# Mutating an antibody Fv against CwlK

The starting design is an antibody Fv that sits, mostly through its heavy chain, on CwlK, a peptidoglycan L-alanyl-D-glutamate endopeptidase from Bacillus subtilis. Every structure, gain, loss and tie described here is computed rather than measured.

Target: EWHSQNALQDMPVPSDLHPIVKQNADALKAAAANKGIDVVITEGFRSFKEQDELYKQGRTKKGNIVTYARGGESYHNYGLAIDFALQKKDGSIIWDMEYDGNQNGKSDWLEVVEIAKTLGFEWGGDWKRFKDYPHLEMIPN

Starting design: VH: QVQLVQSGAEVKKPGASVKVSCKAFGYNFLKSHIHWVRQAPGQGLEWVGWINIYYGVKKYAQKFQGRVTMTRDTSISTAYMELSRLRSDDTAVYYCARALIRESIPVIDVWGQGTMVTVSS VL: DIQMTQSPSSVSASVGDRVTIACRASQDISNFLNWYQQRPGKAPQLLIYAADNLESGVPSRFSGSGSGTDFTLTINSLQPEDFATYYCQQEYSGTITFGGGTKLEIK

Numbering runs sequentially along each chain. In CDR-H2, heavy Tyr54 and Tyr55 cover a largely hydrophobic patch including target Leu8, Met11, Tyr78 and Leu80. CDR-H3 lies against target Tyr68, Tyr75, Trp127 and Phe130, while light Phe32 meets target Tyr55 and Arg59.

## Step 1: heavy asparagine 52 to phenylalanine, isoleucine 101 to serine and arginine 102 to serine

Following these mutations, the binder is predicted to bind more tightly. Heavy Phe52 keeps the asparagine's contact with target Tyr78 and adds Tyr75, plausibly suiting these aromatic neighbours. Heavy Ser101 gives up target Ser74, while heavy Ser102 gains target Tyr75 and a backbone hydrogen bond to Trp127. Their contributions cannot be separated, and all three enter the parent sequence, on which further mutations are made.

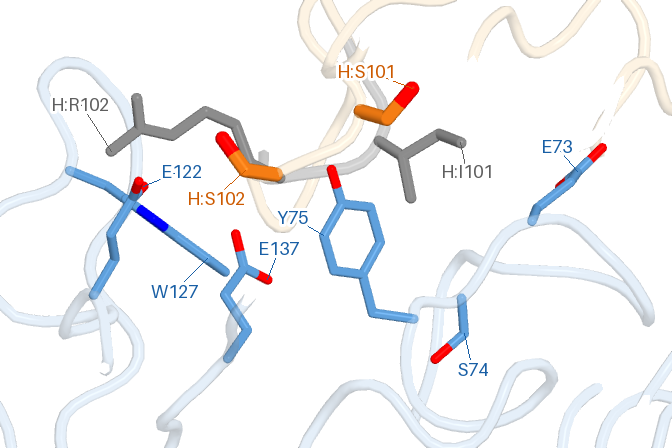
Heavy arginine 102 and isoleucine 101 to serine (old gray, new orange), near target Tyr75 and Trp127 (blue). Each close-up shows one of several predicted models, with close polar atoms joined by dashes; only those that persist from model to model count as bonds in the text.

## Step 2: light serine 30 to tyrosine

In summary, this is a predicted neutral change. The CDR-L1 serine has no lasting contact, whereas tyrosine reaches target Gly58 and hydrogen-bonds to the Arg59 backbone. Contacts lost at target Arg129 and Phe130 may offset this. Serine stays.

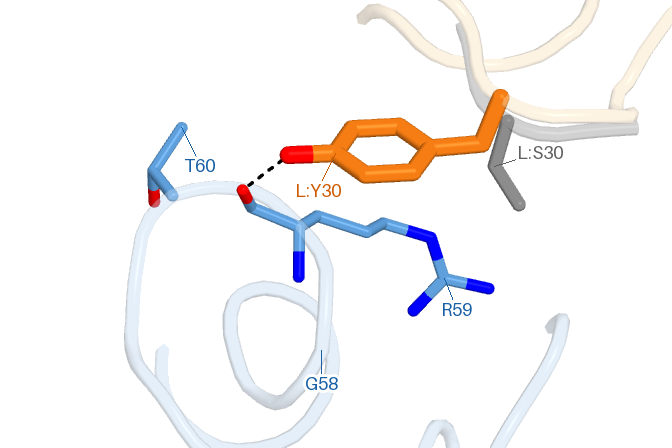
Light serine 30 to tyrosine near target Gly58 and Arg59, with the old binder overlaid on the new pose.

## Step 3: heavy serine 104 to valine; light alanine 50 to isoleucine

On this target, the pair is modelled as a probable wash. Heavy Val104 keeps target Trp127 and Phe130 and adds Tyr68, while light Ile50 trades target Phe130 for Tyr68. The extra hydrophobic bulk brings no evident benefit, and neither mutation is kept.

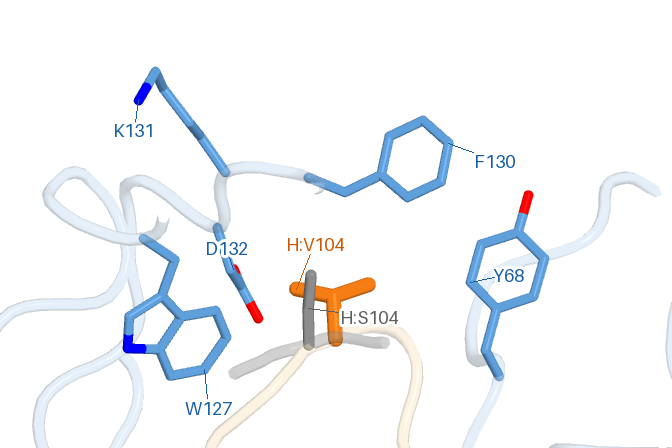
Heavy serine 104 to valine among target Tyr68, Trp127 and Phe130.

## Step 4: heavy phenylalanine 52 to tryptophan

This variant's predicted engagement likely fades. Tryptophan adds contact with target Glu73 and a hydrogen bond to Tyr75, but the binder shifts, and heavy Tyr54 and Tyr55 lose contacts with target Met11. The larger ring may displace its own loop. Phenylalanine stays.

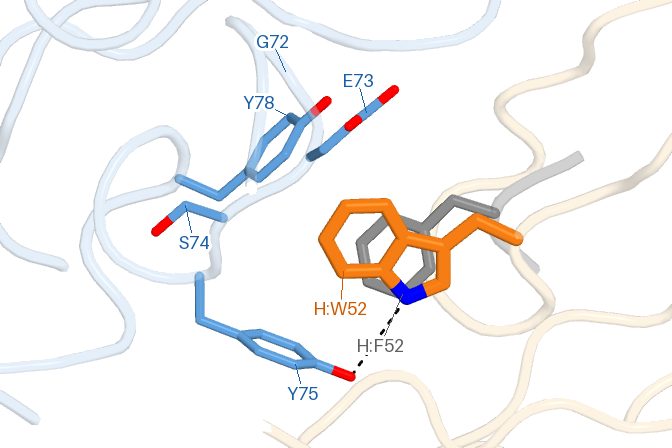
Heavy phenylalanine 52 to tryptophan beside target Glu73, Tyr75 and Tyr78.

## Step 5: heavy phenylalanine 29 to aspartate and leucine 30 to phenylalanine

With these mutations, the binder is expected to hold about as tightly as the parent sequence. Both old CDR-H1 residues only graze the target. Heavy Asp29 now hydrogen-bonds to target His3, and heavy Phe30 rests on target His3, Leu8 and Ile139. These gains do not explain the tie, and the pair is dropped.

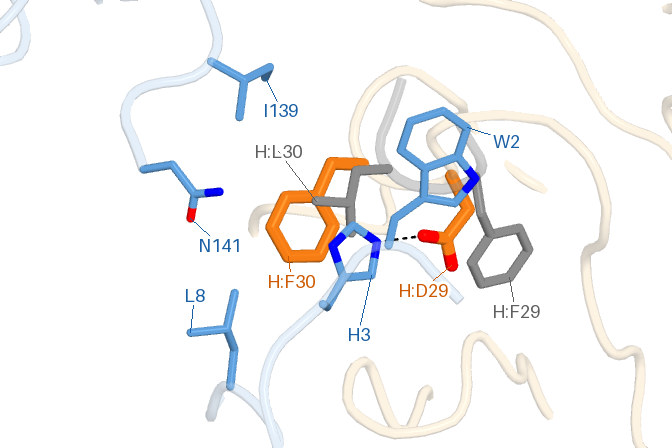
Heavy phenylalanine 29 to aspartate and leucine 30 to phenylalanine near target His3, Leu8 and Ile139.

## Step 6: heavy asparagine 28 to tryptophan

The computed verdict is a neutral change. Tryptophan exchanges target Trp2 for His3, Gln5 and Ile139, while contacts elsewhere with target Arg129 and Phe130 lapse, perhaps cancelling the gain. Asparagine stays.

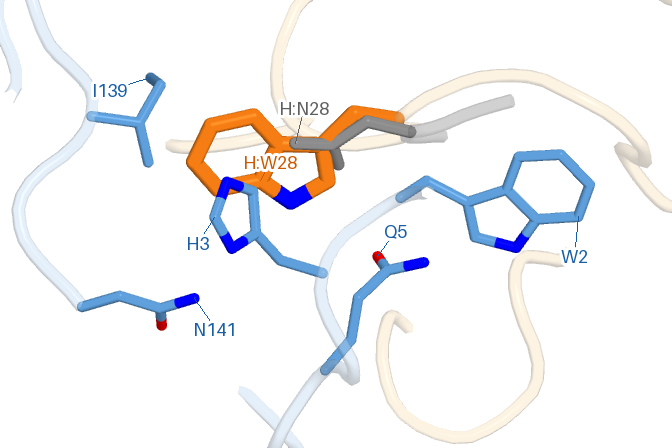
Heavy asparagine 28 to tryptophan near target Trp2, His3 and Gln5.

## Step 7: heavy phenylalanine 52 to tryptophan and glutamate 103 to lysine

Against this target, the prediction is a large impairment. No reliable pose emerges, so the new contacts are unknown. Heavy Glu103 forms a salt bridge with target Arg129, which lysine would be expected to repel, possibly compounding the tryptophan's probable cost. Both mutations are discarded.

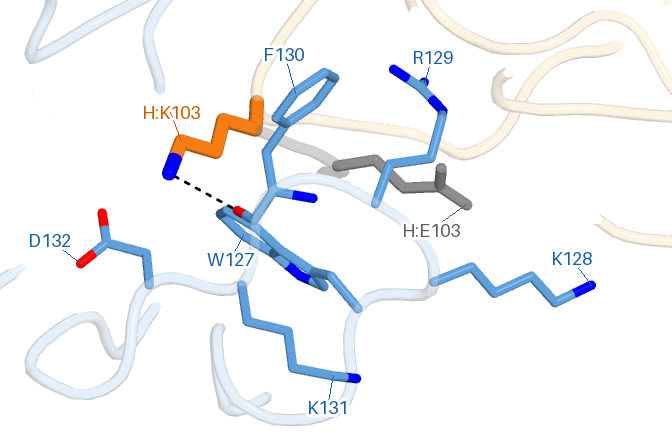
Heavy glutamate 103 to lysine, with target Lys128 and Arg129.

## Step 8: heavy lysine 59 to tyrosine

Modelled engagement likely remains steady. The CDR-H2 lysine has no stable partner, while tyrosine touches target Arg70 and hydrogen-bonds to the Gly71 backbone. The binder also shifts and loses contacts at target Met11, apparently an even trade. Lysine stays.

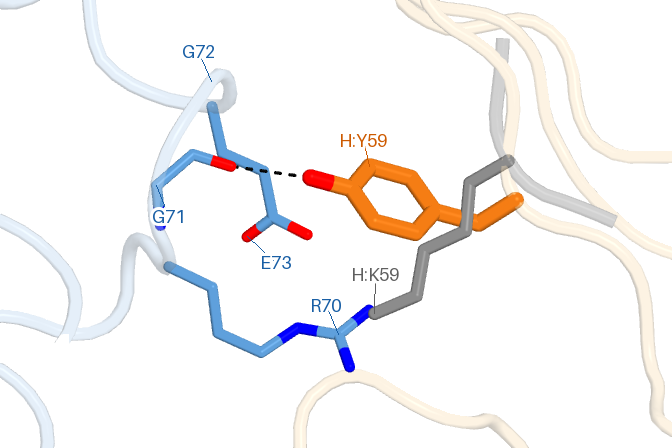
Heavy lysine 59 to tyrosine near target Arg70 and Gly71.

## Step 9: heavy serine 104 to glycine

After this mutation, the binder is predicted to bind far more tightly. Serine lies against target Trp127 and Phe130, whereas glycine merely brushes Tyr68 and Phe130, so contacts do not explain the gain. Glycine permits backbone angles that other residues disfavor, which may relax CDR-H3. It joins the parent sequence.

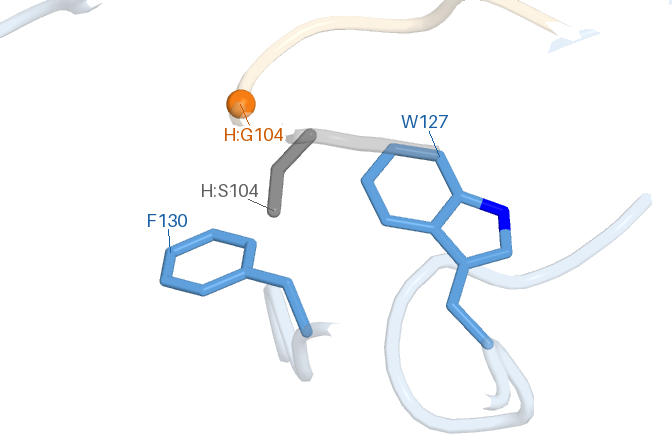
Heavy serine 104 to glycine beside target Trp127 and Phe130.

## Step 10: heavy leucine 30 to serine and valine 57 to tyrosine; light tyrosine 49 to glutamate

Together, these amount to a large predicted setback. Light Glu49 adds a salt bridge to its contact with target Arg129. However, heavy Ser30 nearly loses target Ile139, heavy Tyr57 loses target Val13, and the pose moves. Lost hydrophobic packing may outweigh the new charge pair, though no single mutation can be blamed. None is kept.

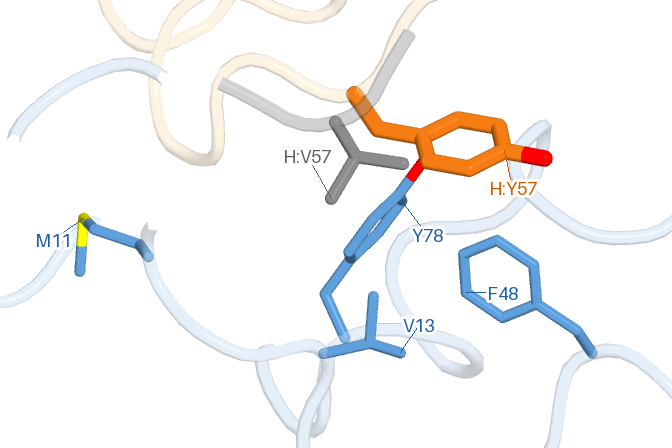
Heavy valine 57 to tyrosine near target Val13, Phe48 and Tyr78.

## Step 11: light glutamate 91 to serine

The computed effect on the target is a probable wash. The CDR-L3 glutamate has no persistent contact and serine only skims target Tyr68, suggesting that this position contributes little. Glutamate stays.

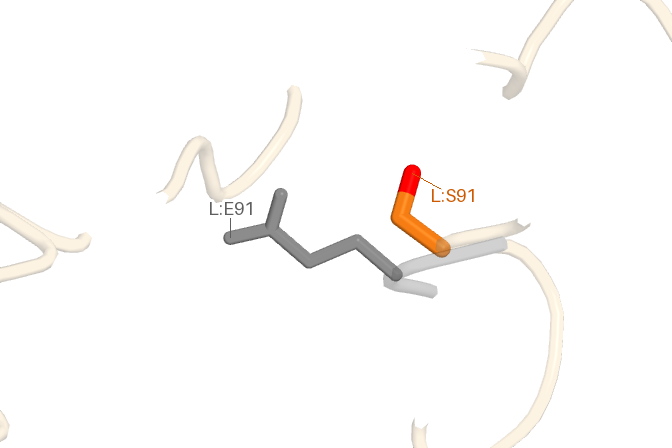
Light glutamate 91 to serine, with no target residue close enough to draw.

## Step 12: light phenylalanine 32 to aspartate and isoleucine 96 to arginine

This variant's predicted engagement intensifies greatly. Light Phe32 leans on target Tyr68, whereas aspartate hydrogen-bonds to target Tyr55 and forms a salt bridge with Arg59. Light Arg96 pairs with target Glu73, where isoleucine has no steady partner. Matching charges plausibly explain the gain, although neither mutation is tested alone. Both enter the parent sequence.

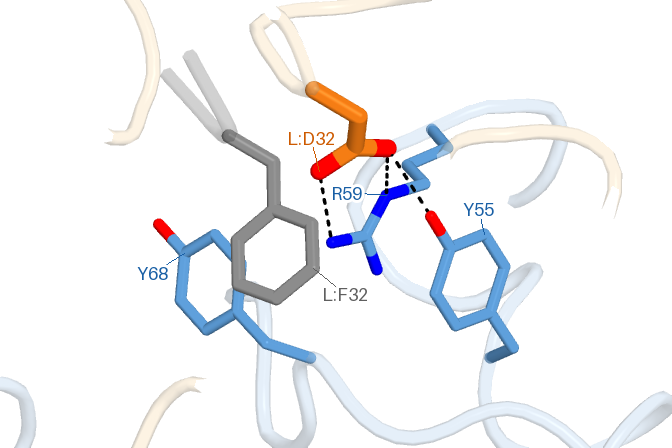
Light phenylalanine 32 to aspartate near target Tyr55, Arg59 and Tyr68.

## Step 13: heavy leucine 30 to phenylalanine; light arginine 96 to lysine

Following these mutations, binding is expected to stay about as tight. Heavy Phe30 keeps target Ile139 and swaps Ser4 for Leu8. Light Lys96 preserves the salt bridge to target Glu73, suggesting that either positive side chain serves. The parent sequence is unchanged.

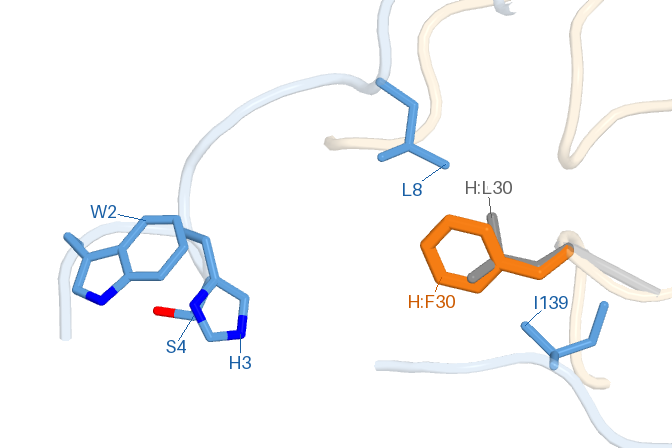
Heavy leucine 30 to phenylalanine near target Ser4, Leu8 and Ile139.

## Step 14: heavy asparagine 28 to phenylalanine, phenylalanine 29 to tyrosine and glycine 104 to leucine

Overall, this is a modelled setback. Heavy residue 28 moves from target Trp2 to Ile139, and heavy residue 29 loses its faint touch on that tryptophan. Heavy Leu104 gains a backbone hydrogen bond with target Tyr68 and presses on Phe130 and Asp132, but heavy Ser102 loses hydrogen bonds to target Trp127 and Glu137. A cost from replacing glycine would fit step 9, but is not isolated here. All three are dropped.

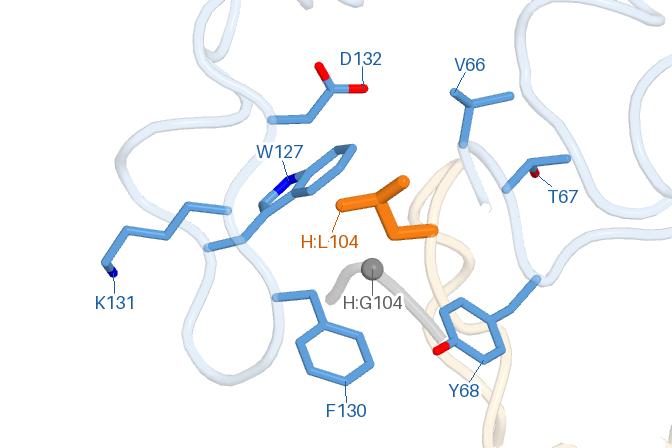
Heavy glycine 104 to leucine among target Tyr68, Phe130 and Asp132.

## Step 15: heavy histidine 33 to leucine, tyrosine 55 to phenylalanine and glutamate 103 to glycine

On this target, the trio is a predicted impairment. Heavy Leu33 and Phe55 lose hydrogen bonds to the backbones of target Gly72 and Tyr78, respectively, and heavy Gly103 loses the salt bridge and backbone hydrogen bond to target Arg129. Any of these polar losses could matter. None of the mutations is kept.

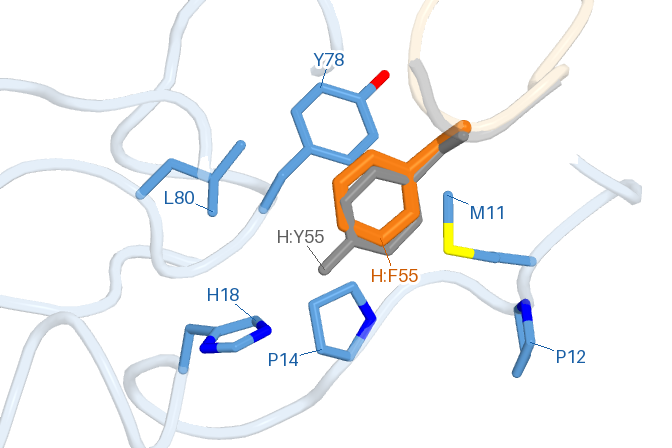
Heavy tyrosine 55 to phenylalanine near target Met11, Tyr78 and Leu80.

## Step 16: heavy tyrosine 55 to asparagine and valine 57 to aspartate

Computed engagement likely holds steady. Heavy Asn55 loses target Pro14 and Leu80, but keeps its backbone bond with Met11 and hydrogen-bonds to the backbone of Pro12 instead of Tyr78. Heavy Asp57 retains valine's contacts and adds a hydrogen bond to target Tyr78, perhaps compensating. The parent sequence stands.

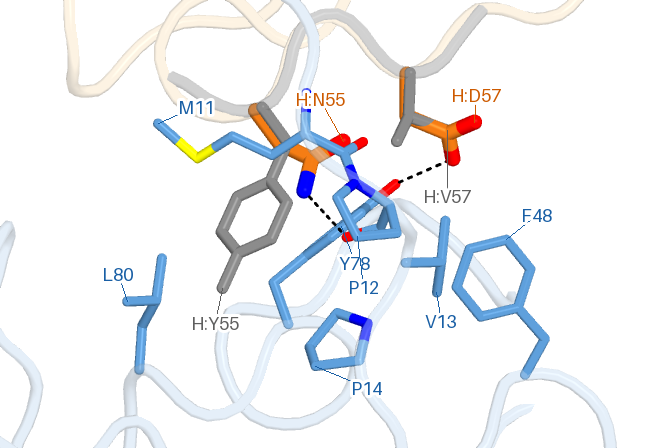
Heavy tyrosine 55 to asparagine and valine 57 to aspartate near target Met11, Pro12 and Tyr78.

## The resulting design and what CwlK asks of a binder

The best design combines steps 1, 9 and 12. It has a confidently modelled interface and is predicted to bind far better than the start.

Final design: VH: QVQLVQSGAEVKKPGASVKVSCKAFGYNFLKSHIHWVRQAPGQGLEWVGWIFIYYGVKKYAQKFQGRVTMTRDTSISTAYMELSRLRSDDTAVYYCARALSSEGIPVIDVWGQGTMVTVSS VL: DIQMTQSPSSVSASVGDRVTIACRASQDISNDLNWYQQRPGKAPQLLIYAADNLESGVPSRFSGSGSGTDFTLTINSLQPEDFATYYCQQEYSGTRTFGGGTKLEIK

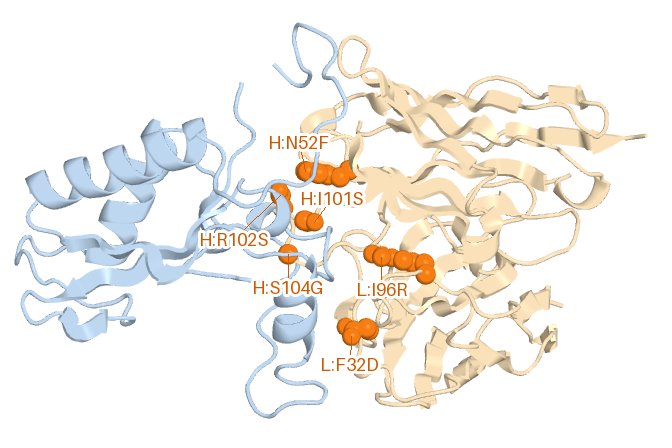
The final complex, with the target pale blue, the binder pale orange and side chains that differ from the start as orange spheres.

The predictions favor an aromatic CDR-H2 core, with heavy Phe52, Tyr54 and Tyr55 covering target Met11, Tyr75, Tyr78 and Leu80, although heavy Asn55 paired with Asp57 is tolerated. Around it, they favor complementary charges: light Asp32 for target Arg59, arginine or lysine at light 96 for target Glu73, and heavy Glu103 for target Arg129. In CDR-H3, they favor glycine at heavy 104 and, with less certain credit, serines at heavy 101 and 102.

They lean against tryptophan at heavy 52, especially with lysine at heavy 103, and disfavor the combinations that strip polar contacts or loosen packing at target Val13 and Ile139. Larger aromatics at the rim add contacts without improving predicted binding.